A tryptophan in one of the target's helices lies at the heart of the site considered here, among hydrophobic side chains, exposed backbone and several charged residues. The target is a helix-turn-helix domain-containing protein from Arcobacteraceae, and the binder is an antibody Fv. All structures and binding outcomes are computational estimates, and none has been measured.

Target sequence: MSIQDDIETYLNQINQMGYEKILNLNSKQTAQIIGVSASTIEGWRKQGIGVDFIEAGGRILYPKLKIAEFQANRKIKTA

Starting design: VH: QVQLQQSGDDLVKPGASVKLSCKASGYTLDSRSADWIKQRPGQGLEWIGRIVLKSGDAYYNEIFKGKATLTVDISSSTAYIQLSSLSSEDSAVYFCARPRGYYFEFLYWGQGTSVTVSS VL: DIQMTQSPASLSASVGETVTITCRTSGDINNFLAWYQQKQGKSPQLLVYNAKNLLDGVPSRFSGSGSVTQYTLKISSLQPEDFGNYYCQHSSSTTWTFGGGTKVEIK

Predicted complex (target, then binder):
Amino acid sequence: MSIQDDIETYLNQINQMGYEKILNLNSKQTAQIIGVSASTIEGWRKQGIGVDFIEAGGRILYPKLKIAEFQANRKIKTA
Amino acid sequence: QVQLQQSGDDLVKPGASVKLSCKASGYTLDSRSADWIKQRPGQGLEWIGRIVLKSGDAYYNEIFKGKATLTVDISSSTAYIQLSSLSSEDSAVYFCARPRGYYFEFLYWGQGTSVTVSS
Amino acid sequence: DIQMTQSPASLSASVGETVTITCRTSGDINNFLAWYQQKQGKSPQLLVYNAKNLLDGVPSRFSGSGSVTQYTLKISSLQPEDFGNYYCQHSSSTTWTFGGGTKVEIK
């Protein structure tokens, strides 16, 4: 299964959670998808780890694609 | 391959300070942070803290605040830990470790630096 | 903060035996758990990530399982090179902690 197939699988899962019509999610929504607290999502961001984010109009948002990529790329390879 | 090379072992006197280094090679832009872990003789692993490589911001396990100071020199790909007011409880092996990219698991570890505080 | 309780603290086993190491957490960590092996005088090495995923190159006799608050590392048919220390570690928050460790010794 390619990394692109994994990303599409996670995108479909996120859409099935009710986020089909939005592109960018807040920390609470991102936390729900990933299974950690919202304060953890913000703490990871401050510490330079976890899901990539954007800043729009003074808000911190997490693109749905980046959440899916994060889920797909958690697999570690040694070579 | 990523390699983390740590500075040589130290024998130091109580009350002194020591500064340990950890130089990365192989990957220079892969990880966004560097972590430090302590292991006393015959004991388990203790997470000391993390430094964000781009900003130099450091985050600490509460029990190491005031003991450890983390810094980074981005141009040389080197992370540092300074340990102050050394006592026998600080005698340990200190590891640097790095997650890769978005990942949290420590895939890359330095060889460890042994600090011995003479009584 | 999530508390980590690893058991047993030590065990003795013969080559060929199967052993199980358990890590219990004080709250749900949603599979954000890793297992490390550390041989005497060496750095820890990652074995399992995301609770169940075996790192490439790690022998298939190692397996991770569990969910929510209880996670297990199983070593089937122990080999001489498997003796050493094992640690679990969670990453479900910004304060990452290790379990207390398990020493696996030859009987």

Numbering is sequential along each chain and follows no antibody scheme. Binder positions are labelled heavy or light. Each trial is compared with the baseline, the best design so far, which is initially the starting design.

## Trial 1: heavy E105F and light D56Q

Heavy E105F with light D56Q leaves computed binding about level. Neither position, in CDR-H3 and CDR-L2 respectively, holds a consistent target contact before or after replacement. Light Asn53 gains a hydrogen bond to the backbone of target Arg74, without evident benefit, and the baseline stands.

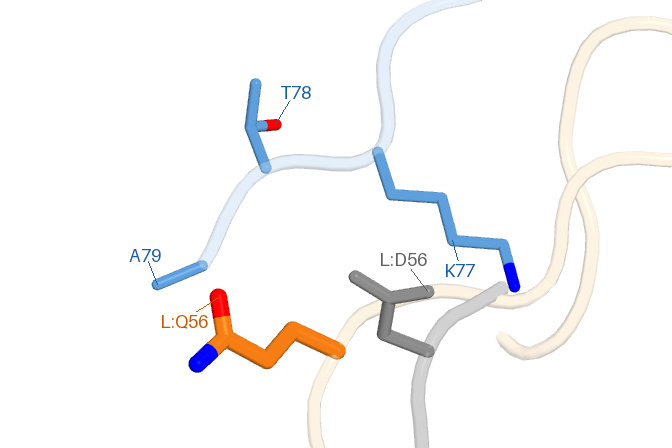
Light D56Q, with the old side chain in gray, the new one in orange, and target Lys77, Thr78 and Ala79 in blue. These views use one predicted model apiece and draw its polar contacts as dashes; the description keeps to bonds found in a majority of the models.

## Trial 2: heavy R50K and E105L

Heavy R50K and E105L together are predicted to weaken binding and are dropped. In the baseline, heavy Arg50 of CDR-H2 hydrogen-bonds to target Gln47 and rests against both it and Ile49, while heavy Glu105 has no regular partner. The variant cannot be placed reliably, so its contacts are unknown. Lysine lacks arginine's flat guanidinium group and some of its reach, a plausible cause that this pairing does not isolate.

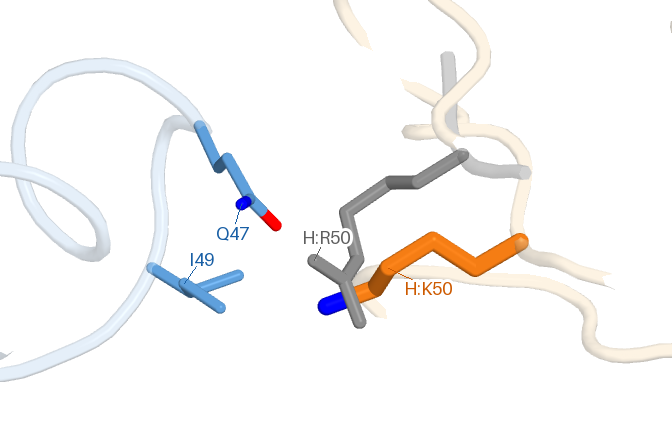
Heavy R50K with target Gln47 and Ile49.

## Trial 3: heavy Y102F and light L55A

With heavy Y102F and light L55A, computed binding hardly moves, and neither is kept. Heavy Tyr102 in CDR-H3 lies against target Asp52 and Phe70. Phenylalanine retains the Asp52 contact, loses Phe70 and forms a main-chain hydrogen bond with the backbone of target Gly50, suggesting that the hydroxyl is dispensable here. Light position 55 in CDR-L2 has no lasting contact in either form.

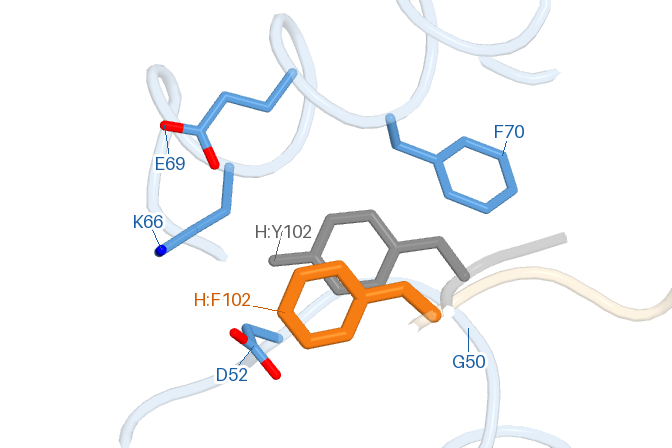
Heavy Y102F with target Gly50, Asp52, Glu69 and Phe70.

## Trial 4: heavy V52L and light L55I

After heavy V52L and light L55I, computed binding goes down, so the baseline stays. Heavy Val52 in CDR-H2 sits against target Gln47, whereas light Leu55 does not engage the target. No dependable model of the new complex emerges. The longer leucine may crowd target Gln47, although the light replacement could also contribute.

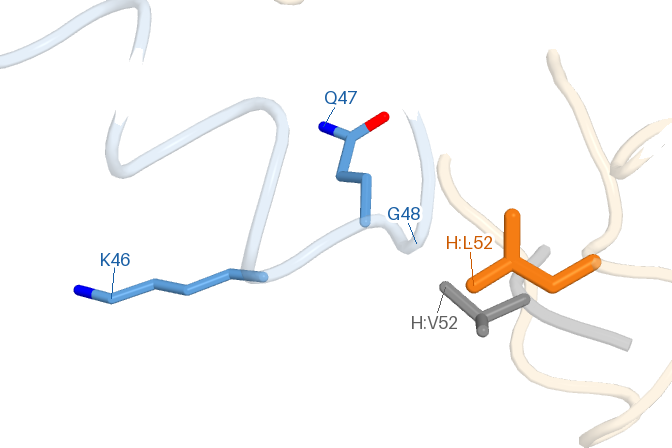
Heavy V52L with target Lys46, Gln47 and Gly48.

## Trial 5: heavy Y103Q

Heavy Y103Q is predicted to leave binding much the same and is not adopted. The CDR-H3 tyrosine leans on target Asn73, which glutamine only grazes. Close aromatic packing at this spot therefore seems to contribute little.

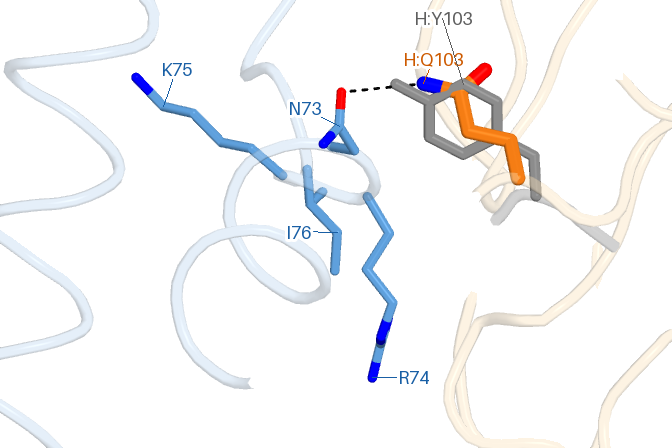
Heavy Y103Q with target Asn73, Arg74, Lys75 and Ile76.

## Trial 6: light W96F

Light W96F makes no clear difference to computed binding, and tryptophan stays. Its large ring in CDR-L3 meets target Ile49, while the smaller phenylalanine scarcely reaches it. The interface apparently tolerates a looser fit here.

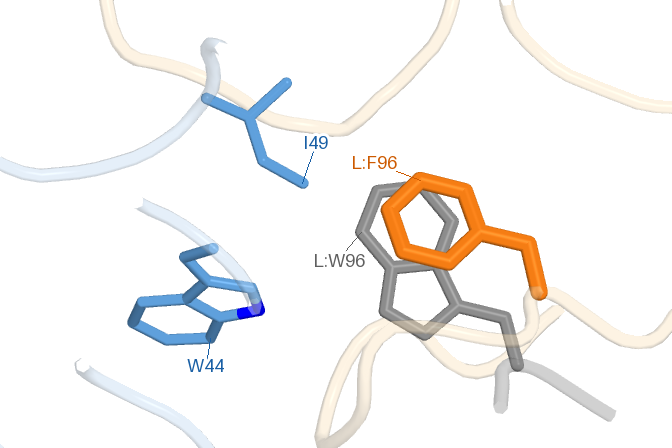
Light W96F with target Trp44 and Ile49.

## Trial 7: light N31W

With light N31W, computed binding holds steady and the baseline is unchanged. The CDR-L1 asparagine only brushes target Arg74, whereas tryptophan settles against target Ile76. Heavy Tyr102 meanwhile loses its contact with target Asp52, which may offset the new hydrophobic packing.

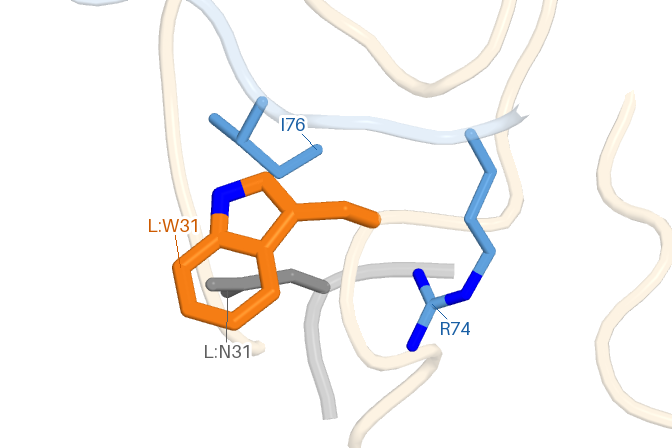
Light N31W with target Arg74 and Ile76.

## Trial 8: heavy G101K

Heavy G101K is predicted to strengthen binding and enters the baseline. The CDR-H3 glycine has no stable target contact, but lysine reaches target Asp52 and forms a salt bridge. Heavy Tyr102 also shifts from target Asp52 to Asn73. The acidic residue thus exchanges an aromatic neighbour for a complementary charge, a likely source of the gain.

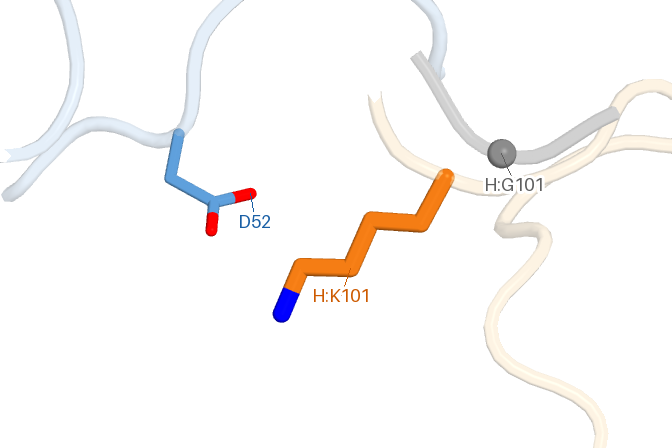
Heavy G101K with target Asp52.

## Trial 9: heavy F104L

With heavy F104L, computed binding goes up, and the replacement is carried forward. The CDR-H3 phenylalanine contacts target Trp44, Gly50 and Phe70, of which leucine keeps the aromatic pair. Light Asn53 also loses a hydrogen bond to the backbone of target Lys75. These losses do not explain the improvement, though a smaller, branched side chain may fit the target's rings more comfortably.

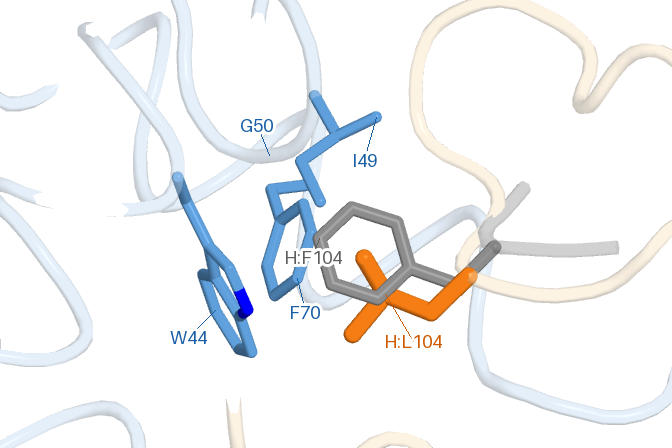
Heavy F104L with target Trp44, Ile49, Gly50 and Phe70.

## Trial 10: heavy S33D and light S93R

Heavy S33D combined with light S93R is predicted to weaken binding greatly, and both are discarded. Local contacts look unchanged: heavy position 33 in CDR-H1 still skims target Gln47, Gly48 and Ile49, and light position 93 in CDR-L3 still hydrogen-bonds through its backbone to target Trp44.

Elsewhere, heavy Arg50 parts from target Ile49, heavy Tyr102 from target Glu69, and light Asn50 from the backbone of target Arg74, while light Tyr49 gains contact with target Lys75. A poorly accommodated charge may disturb the whole interface, but either replacement could be responsible.

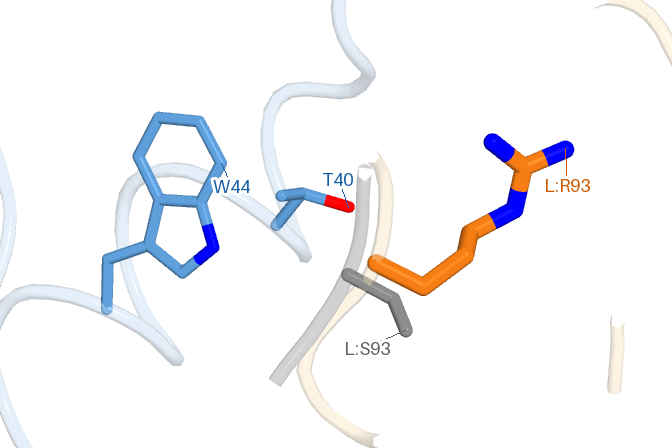
Light S93R with target Thr40 and Trp44.

## Trial 11: light K52Y and D56N

Light K52Y and D56N, both in CDR-L2, leave computed binding essentially unchanged and are set aside. Tyrosine makes glancing contact with target Lys77 where lysine had no steady partner, and light position 56 remains unengaged. Light Asn53 recovers its hydrogen bond to the backbone of target Lys75, which seems to matter little.

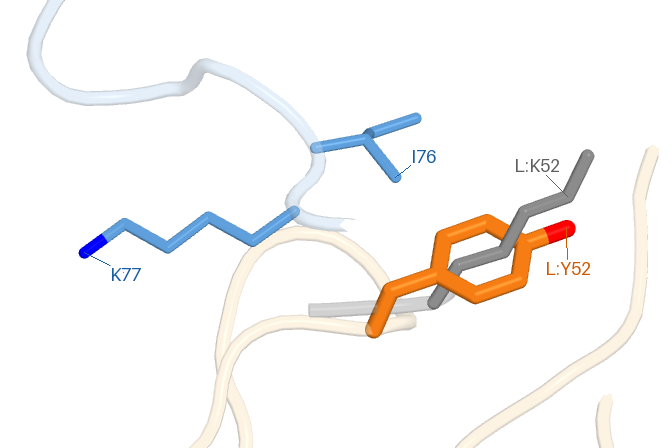
Light K52Y with target Ile76 and Lys77.

## Trial 12: heavy R32S and light T94N

With heavy R32S and light T94N, computed binding goes down sharply, and the pair is rejected. Heavy Arg32 in CDR-H1 lies against target Gly48, hydrogen-bonds to the Gly50 backbone and forms a salt bridge with Asp52. Serine touches and hydrogen-bonds to Gly48 alone. Light Thr94 in CDR-L3 fits against target Gly43, Trp44 and Gln47, but asparagine keeps only Gly43.

Heavy Tyr102 also loses target Glu69, and heavy Leu104 trades target Phe70 for Ile49. Lost charge pairing and lost packing are both credible causes, and their shares cannot be separated.

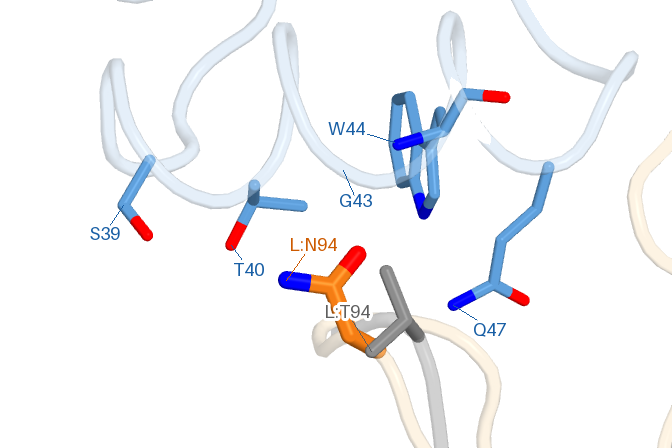
Light T94N with target Gly43, Trp44 and Gln47.

## Trial 13: light N30L and S93D

Light N30L and S93D are predicted to have little effect on binding, so the baseline stands. In CDR-L1, leucine exchanges asparagine's hydrogen bond to the backbone of target Gly35 for hydrophobic contact with Val36, perhaps an even trade. Light Asp93 preserves the main-chain bond to target Trp44, and light Asn53 gains a hydrogen bond to the backbone of target Lys75.

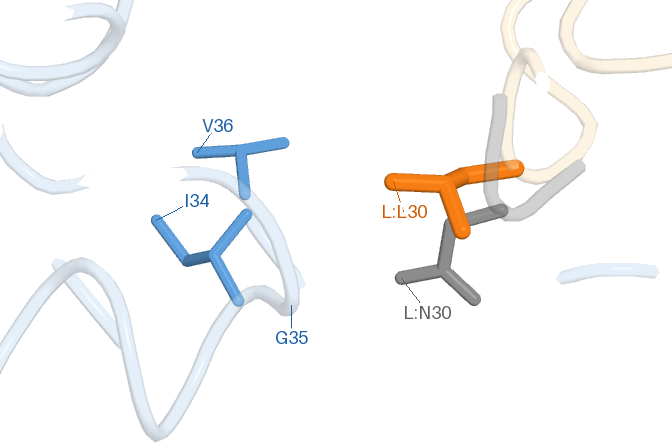
Light N30L with target Ile34, Gly35 and Val36.

## Trial 14: heavy Y103F and light S93N

Heavy Y103F with light S93N is predicted to strengthen binding, and both join the baseline. Phenylalanine touches target Asn73 more faintly than tyrosine does, while light Asn93 makes the same backbone hydrogen bond to target Trp44 as serine. The contacts do not account for the gain, and neither replacement can be credited alone.

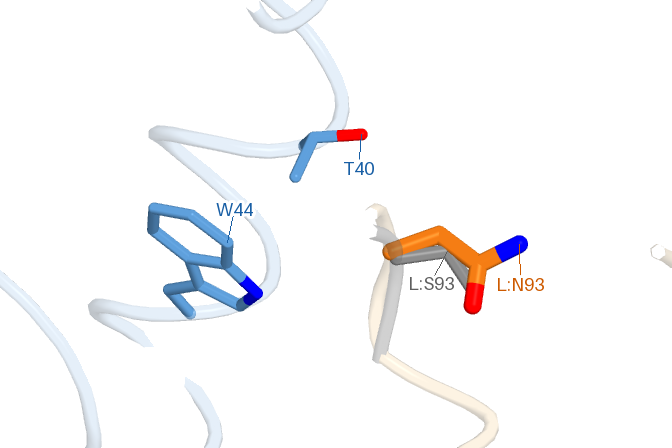
Light S93N with target Thr40 and Trp44.

## Trial 15: heavy P99L and L107V

After heavy P99L and L107V, both in CDR-H3, computed binding goes up and the pair is kept. Heavy Pro99 hardly reaches target Ile49, whereas leucine nestles against it. Heavy position 107 has no persistent contact either way.

The salt bridge from heavy Lys101 to target Asp52 disappears, and target Arg74 loses its packing with light Phe32 and its hydrogen bond with light Asn50. Better burial of target Ile49 may outweigh these losses, although heavy Val107 could also act through the shape of the loop.

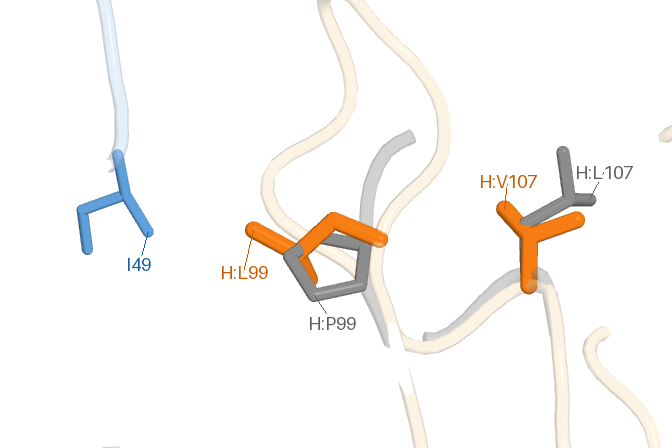
Heavy P99L and L107V with target Ile49.

## The design and its interface

The best design is that of trial 15, which carries heavy P99L, G101K, Y103F, F104L and L107V together with light S93N. Its complex is modelled with confidence, and its predicted binding is far stronger than that of the starting design.

Final design: VH: QVQLQQSGDDLVKPGASVKLSCKASGYTLDSRSADWIKQRPGQGLEWIGRIVLKSGDAYYNEIFKGKATLTVDISSSTAYIQLSSLSSEDSAVYFCARLRKYFLEFVYWGQGTSVTVSS VL: DIQMTQSPASLSASVGETVTITCRTSGDINNFLAWYQQKQGKSPQLLVYNAKNLLDGVPSRFSGSGSVTQYTLKISSLQPEDFGNYYCQHSSNTTWTFGGGTKVEIK

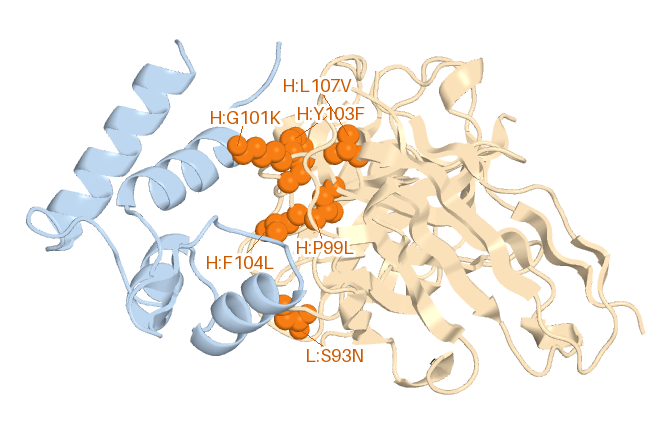
The final complex, with the target in pale blue, the binder in pale orange and the side chains that differ from the start as orange spheres.

The predictions favor hydrophobic side chains fitted to target Trp44, Ile49 and Phe70. Leucine suits heavy position 104 better than phenylalanine, and leucine at heavy 99, tested only with L107V, covers target Ile49. Light Phe32 adds an aromatic face against target Ile34, Val36 and Trp44.

Around this core, the favored design pairs heavy Arg32 with target Asp52 and heavy Glu105 with target Arg74. Lysine at heavy 101 also helps when introduced, although its salt bridge does not persist. Target Gln47 is held by a hydrogen bond from heavy Arg50 and by packing from heavy Val52, heavy Tyr59 and light Thr94. Light position 93 bonds to target Trp44 through its backbone in every variant, with asparagine favored in company with heavy Phe103.

The predictions argue against shortening the arginines at heavy 32 and 50, replacing the compact, branched side chains at heavy 52 and light 94, and combining heavy Asp33 with light Arg93, though each caution rests on paired replacements. Adding aromatic bulk toward target Ile76 and Lys77 brings no computed gain.